# Substitutions in a nanobody against a DUF721 domain-containing protein

The target, a DUF721 domain-containing protein or one domain of it: MENMRDLLRHNLRQSLRALSPADRLASAWPIACGRVLAERGEIVGLEEGTLTVQVADQTWLQQFNATRSILQHDLQKIAGVPITAIHFERKR

The starting nanobody: EVQLVESGGGVVQPGRSLRLSCAASGFTISTAYMHWVRQAPGKGLEWIGNIYFDGDTDYNPSLKSLVTISRDDSTNTLYLQMNSLRAEDTAIYYCARLTANLRFGRYYYSYSWGKGTLVTVSS

Predicted structure:
Amino acid sequence: MENMRDLLRHNLRQSLRALSPADRLASAWPIACGRVLAERGEIVGLEEGTLTVQVADQTWLQQFNATRSILQHDLQKIAGVPITAIHFERKR
Amino acid sequence: EVQLVESGGGVVQPGRSLRLSCAASGFTISTAYMHWVRQAPGKGLEWIGNIYFDGDTDYNPSLKSLVTISRDDSTNTLYLQMNSLRAEDTAIYYCARLTANLRFGRYYYSYSWGKGTLVTVSS
């Protein structure tokens, strides 16, 4: 049902419709984690509420893990995207 | 393997109340924007309202005084409470799911909806 898809999208709140979810996540990322951490990690996926972030090295991975719950909450709130888990992985 | 199964429909007298249920499986209901939509015989789809992951709700202004959407995360179930039902509320009622996905730098919405449950308001 093509009309169903349009109906669901078009009835989301204006704040969620003004920018794409990708743009909202990109804007939220430095706000949620701060400038230093933002330059050390990259959002690479979101699937079924699980956000995947690639992190530069082990030191930063530990710091991201330590802030996981706050980061999850803030990203979800700022970007308006349901996030129930964050998976941090090391960039090759 | 995402499934949405609506129930609670049937024949109801005008002025009565009815609560519809939507059992969700294959995903956690709080990870999605959940919606109720209806289609009266011979008409187009009409959006009733939604519930966001944080529990906030938005409603179709024309229905706002008649409906309440709620969610029970422990049973993974969405509800639609309808009050003061009228003949014009006769419709198939659908539970619908909208989620955000990001893959390889591309954003996609994923959609699912059930087969619906028929509500007939008959005097």

The site includes the target's N-terminal helix, the stretch from Leu12 to Pro21, a strand leading to Glu48, and the loop from Gly80 to Thr84. Each chain is numbered sequentially, without an antibody numbering scheme. All structures and outcomes here are computed, not measured, and may be mistaken.

Each candidate alters the current lead, initially the starting nanobody, and its substitutions are kept only if it scores higher.

## Threonine 57 to tryptophan

Q: What does a bulky tryptophan do in CDR2?

A: Predicted affinity is about unchanged. Thr57 only grazes target Arg13, and tryptophan finds no lasting partner. Binder Asp58 also stops packing against Arg13, at no evident cost.

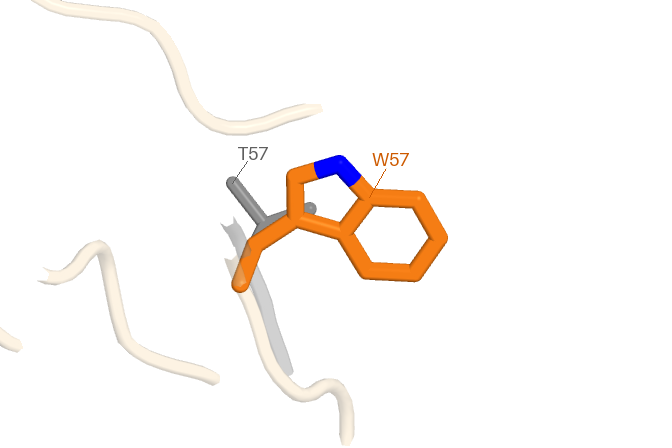
Threonine 57 to tryptophan, with the old side chain gray and the new orange; target residues, blue in close-ups, are too distant to appear. These views use one predicted model apiece and draw its polar contacts as dashes; a bond that most other predictions lack is treated as absent in the text.

## Tyrosine 107 to isoleucine

Q: How does isoleucine compare with tyrosine in CDR3?

A: They are about level by the score. Both rest against target Pro21, so this contact apparently needs no aromatic ring.

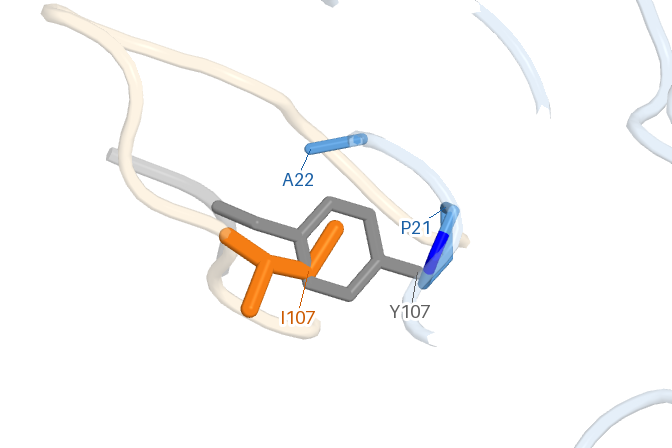
Tyrosine 107 to isoleucine, beside target Pro21 and Ala22.

## Histidine 35 to lysine

Q: What follows from placing lysine in CDR1?

A: Predicted affinity decreases. His35 lies against target Leu8, whereas the candidate cannot be placed reliably. A flexible, charged side chain may suit that hydrophobic neighbour poorly.

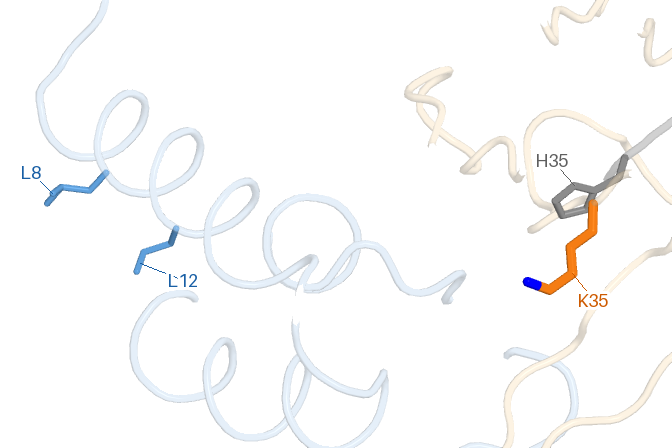
Histidine 35 to lysine, near target Leu8 and Leu12.

## Leucine 98 to proline and tyrosine 111 to aspartate

Q: How does this CDR3 pair fare?

A: It is inferior by the score. In the current lead, Leu98 meets target Leu8 and Leu12, while Tyr111 lies along target Arg5 and Arg9, hydrogen-bonding to the latter. The new pose is uncertain. Proline may strain the loop and aspartate lacks the ring's surface, so either could be responsible.

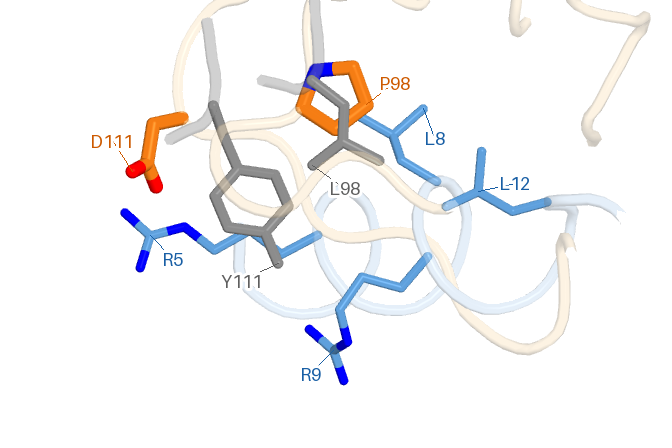
Leucine 98 to proline and tyrosine 111 to aspartate, overlaid on the earlier pose by target Arg5, Leu8, Arg9 and Leu12.

## Tyrosine 52 to asparagine and asparagine 101 to phenylalanine

Q: What if CDR2 gives up a ring and CDR3 gains one?

A: This is expected to reduce affinity. Tyr52 contacts target Arg13 and Leu16 and hydrogen-bonds to the Arg13 backbone, which asparagine may be too short to reach. Asn101 only brushes target Leu46 to Glu48. No dependable pose emerges, and the two effects cannot be separated.

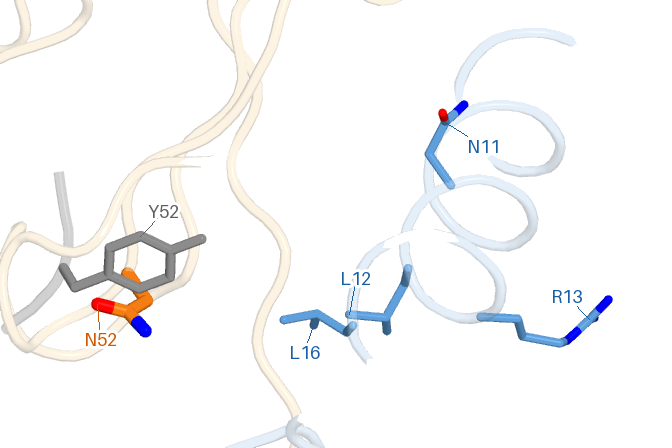
Tyrosine 52 to asparagine, with target Asn11, Leu12, Arg13 and Leu16.

## Threonine 31 to serine

Q: Does removing a methyl group from CDR1 matter?

A: Predicted affinity increases, and this candidate becomes the current lead. Thr31 sits against target Thr84, while serine only skims Thr84, Glu48, Gly49 and Pro82. These contacts do not explain the gain.

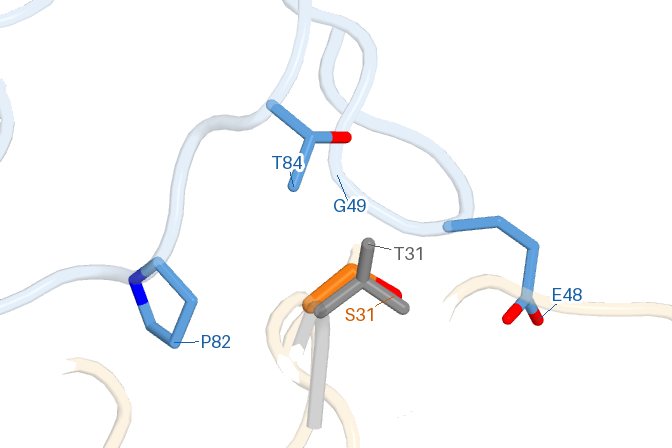
Threonine 31 to serine, among target Glu48, Gly49, Pro82 and Thr84.

## Serine 30 to threonine and threonine 57 to tyrosine

Q: What do these larger side chains do in CDR1 and CDR2?

A: The score hardly moves. Before and after, position 30 grazes target Pro82 and Thr84, and position 57 grazes target Arg13. Both seem peripheral.

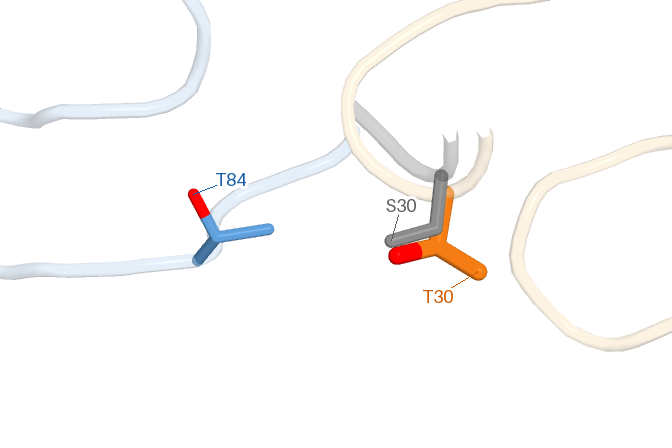
Serine 30 to threonine, near target Thr84.

## Tyrosine 33 to glutamine and tyrosine 111 to glutamine

Q: How do glutamines serve in CDR1 and CDR3?

A: Predicted affinity decreases sharply. Tyr33 packs against target Leu12, Leu16 and Pro82 and hydrogen-bonds to the Gly80 backbone. Glutamine probably replaces neither that hydrophobic surface nor the ring of Tyr111 beside the target's arginines, but the candidate's own contacts are uncertain.

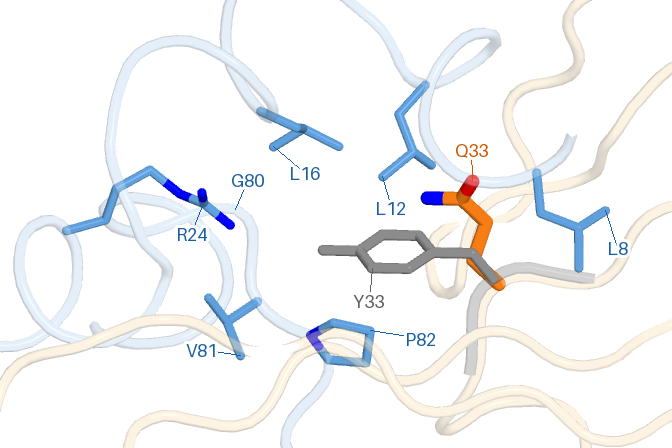
Tyrosine 33 to glutamine, overlaid on the earlier pose by target Leu12, Leu16, Gly80 and Pro82.

## Tyrosine 33 to isoleucine and arginine 97 to aspartate

Q: What about an aliphatic residue in CDR1 with a charge reversal in CDR3?

A: The candidate is far inferior by the score, with no trustworthy pose. Arg97 forms a salt bridge with target Glu48, which aspartate would probably repel. Isoleucine cannot make tyrosine's hydrogen bond to target Gly80. Both may contribute.

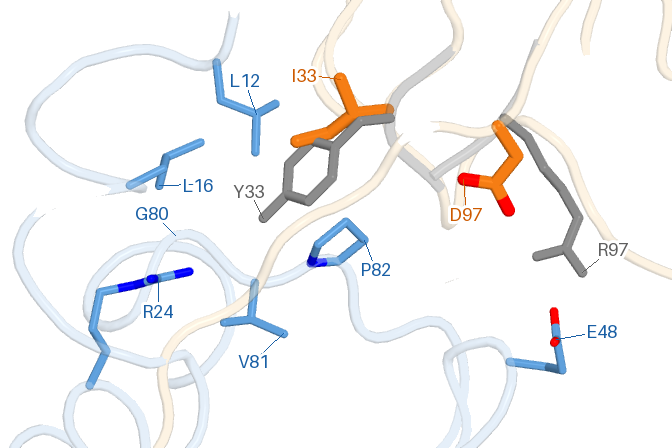
Tyrosine 33 to isoleucine and arginine 97 to aspartate, overlaid on the earlier pose by target Leu12, Leu16, Glu48 and Pro82.

## Phenylalanine 53 to isoleucine and tyrosine 107 to isoleucine

Q: What happens with isoleucine in both CDR2 and CDR3?

A: The pair is expected to reduce affinity greatly. Phe53 covers target Gln76, Gly80 and Pro82; the new arrangement is unresolved. Since isoleucine 107 alone is neutral in the starting design, losing the Phe53 ring is the likelier cause.

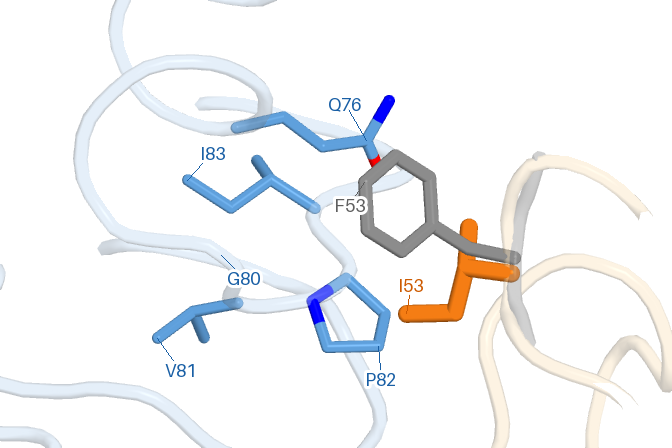
Phenylalanine 53 to isoleucine, overlaid on the earlier pose by target Gln76, Gly80 and Pro82.

## Histidine 35 to methionine and leucine 102 to threonine

Q: How does a less polar CDR1 combine with a more polar CDR3?

A: By the score, the result is far inferior. Leu102 lies against target Gly45 and Leu46, with a backbone-to-backbone hydrogen bond to Leu46. Threonine could keep that bond but offers less hydrophobic surface, and methionine may fit target Leu8 less well than histidine. Without a reliable pose, both explanations are tentative.

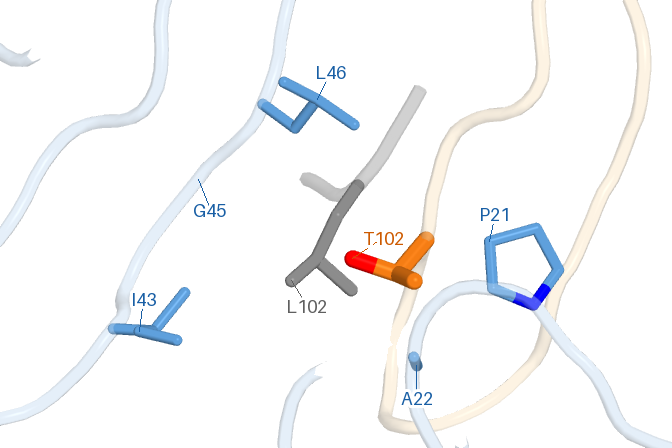
Leucine 102 to threonine, overlaid on the earlier pose by target Ala22, Gly45 and Leu46.

## Asparagine 101 to tyrosine

Q: What does adding a ring to CDR3 do on its own?

A: Predicted affinity decreases steeply. Asn101 touches target Leu46, Glu47 and Glu48 only lightly, so lost contacts hardly explain this, and the new pose is doubtful. A ring may crowd the strand or reshape CDR3, as might the earlier phenylalanine here.

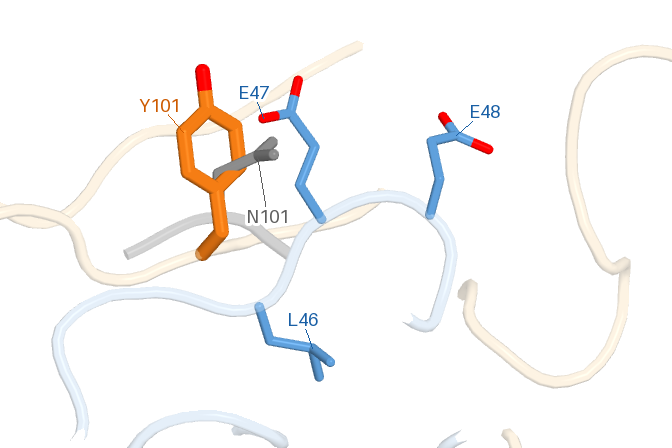
Asparagine 101 to tyrosine, beside target Leu46, Glu47 and Glu48.

## Alanine 32 to serine and tyrosine 107 to threonine

Q: How do small hydroxyl side chains fare in CDR1 and CDR3?

A: They are expected to enhance affinity, and both join the current lead. Position 32 still just grazes target Pro82. Thr107 keeps the contact with target Pro21 and adds a hydrogen bond to the Ala22 backbone, while binder Tyr108 gains one to target Glu47. These bonds plausibly help, though neither substitution is tested alone.

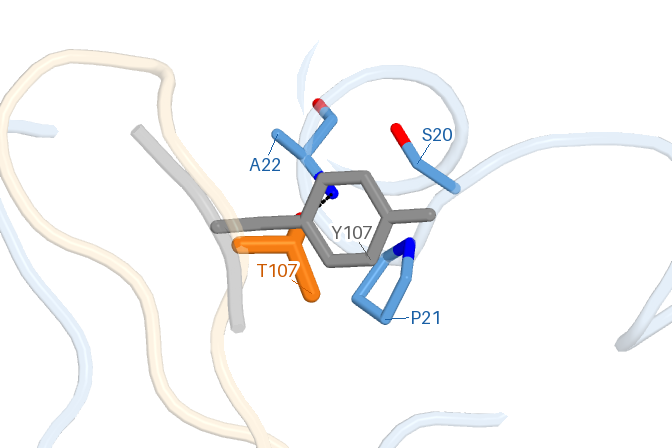
Tyrosine 107 to threonine, with target Ser20, Pro21 and Ala22.

## Aspartate 56 to asparagine and arginine 97 to proline

Q: What follows from removing charges in CDR2 and CDR3?

A: A large decrease in predicted affinity follows. Asp56 forms a salt bridge with target Arg13, as Arg97 does with target Glu48. Neutral replacements cannot, and proline may also distort CDR3. The pose is unreliable, and each substitution's share is unknown.

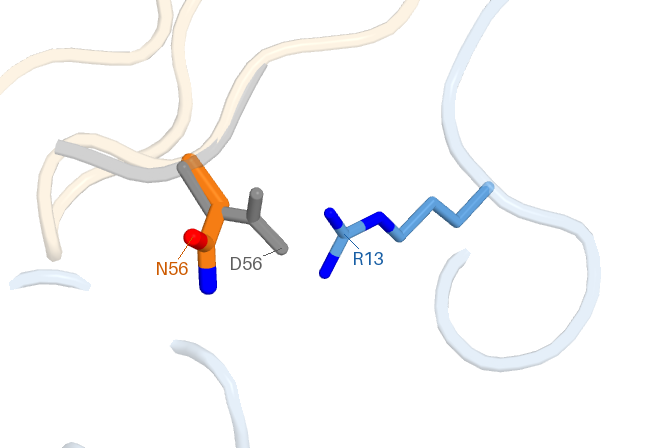
Aspartate 56 to asparagine, overlaid on the earlier pose by target Arg13.

## Histidine 35 to valine and tyrosine 111 to tryptophan

Q: What if a CDR1 side chain shrinks while a CDR3 ring grows?

A: This candidate is far inferior by the score and cannot be positioned with confidence. Valine may fall short of target Leu8, or tryptophan may fit awkwardly where tyrosine meets target Arg5 and Arg9.

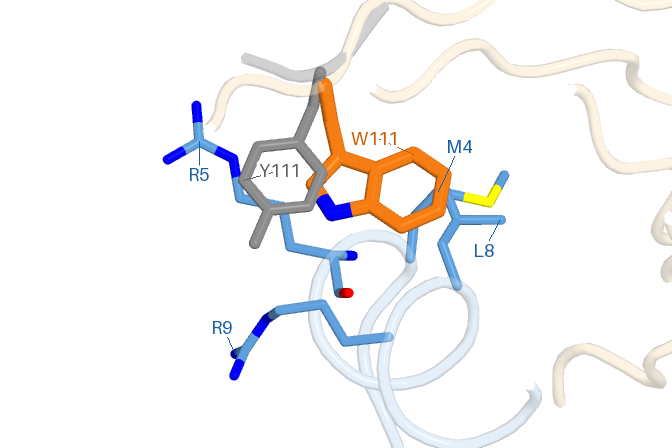
Tyrosine 111 to tryptophan, overlaid on the earlier pose by target Met4, Arg5, Leu8 and Arg9.

## Serine 31 to phenylalanine and tyrosine 33 to tryptophan

Q: What does extra aromatic bulk do in CDR1?

A: The candidate is superior by the score and becomes the current lead. Where serine made only glancing contact, Phe31 packs against target Gln76, Ile83 and Thr84. Trp33 retains target Leu12, Leu16 and Pro82 but lacks the Gly80 hydrogen bond. Binder Asp56 and Asp58 lose packing against target Arg13 while keeping their salt bridges. The added surface seems to outweigh these losses.

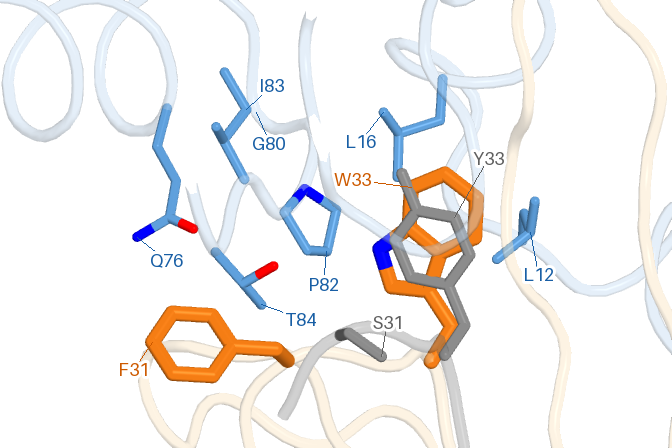
Serine 31 to phenylalanine and tyrosine 33 to tryptophan, among target Leu12, Leu16, Gln76, Pro82, Ile83 and Thr84.

## Phenylalanine 31 to glutamate

Q: How does an acid compare at this CDR1 position?

A: It is expected to reduce affinity. Glutamate keeps target Thr84 but loses Gln76 and Ile83, suggesting that the ring's broader packing matters. Some contacts with the target's N-terminal helix also slip.

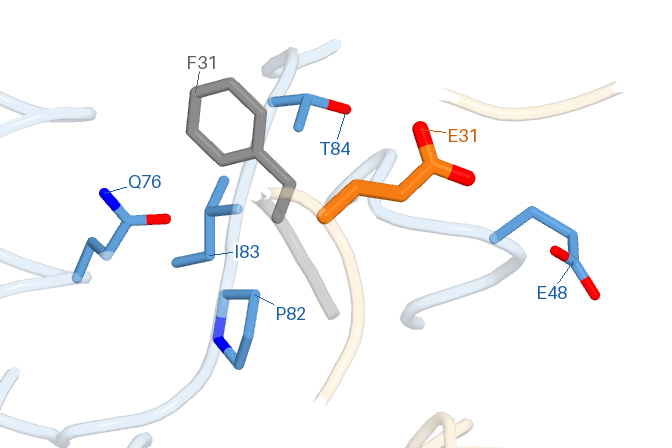
Phenylalanine 31 to glutamate, near target Gln76, Ile83 and Thr84.

## Histidine 35 to methionine and threonine 107 to phenylalanine

Q: What do these hydrophobic residues do in CDR1 and CDR3?

A: Predicted affinity decreases greatly, and the pose shifts. Met35 loses target Leu8 and finds no stable partner. Phe107 touches target Pro21 and Val81 but lacks the Ala22 hydrogen bond. Binder Phe31 leaves target Gln76 and Ile83, while binder Trp33 trades Leu16 for Gln76, Gly80 and Val81. Both Met35 candidates score poorly, which casts suspicion on it without isolating it.

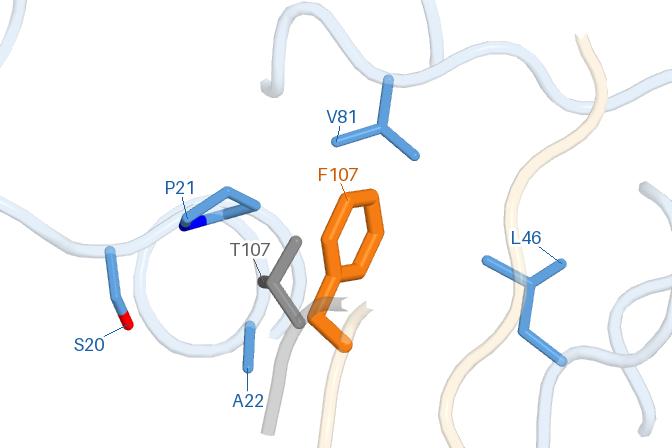
Threonine 107 to phenylalanine, with target Pro21, Ala22 and Val81.

## The resulting design

The best design carries threonine 31 to phenylalanine, alanine 32 to serine, tyrosine 33 to tryptophan and tyrosine 107 to threonine. It is far superior to the start by the score, and its interface is predicted with moderate confidence.

Its sequence: EVQLVESGGGVVQPGRSLRLSCAASGFTISFSWMHWVRQAPGKGLEWIGNIYFDGDTDYNPSLKSLVTISRDDSTNTLYLQMNSLRAEDTAIYYCARLTANLRFGRTYYSYSWGKGTLVTVSS

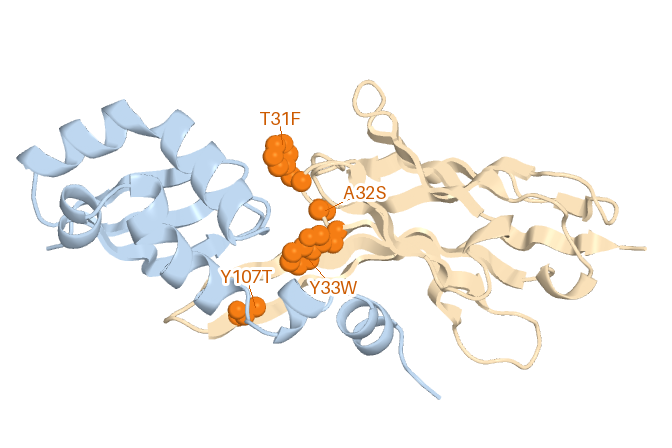
The whole final complex, with the target pale blue, the binder pale orange and side chains that differ from the start as orange spheres.

## What this target wants from a binder

The predictions favor aromatic rings around the target's Gly80 to Thr84 loop: binder Phe31, Trp33 and probably Phe53. Along the N-terminal helix they favor keeping binder His35, Leu98 and Tyr111, though the last two are changed only in pairs. Framework residues also cover that helix but remain untested.

Near the target's strand and Pro21, the preferred binder has compact Asn101, hydrophobic Leu102 and hydrogen-bonding Thr107. It also keeps complementary charges, with Asp56 and Asp58 facing target Arg13, and Arg97 facing target Glu48.

The predictions disfavor a ring at 101, glutamate at 31 and every candidate that replaces His35, as well as combinations that remove the ring at 33 or 53 or the charge at 97. Extra bulk at 30 or 57 appears to offer little.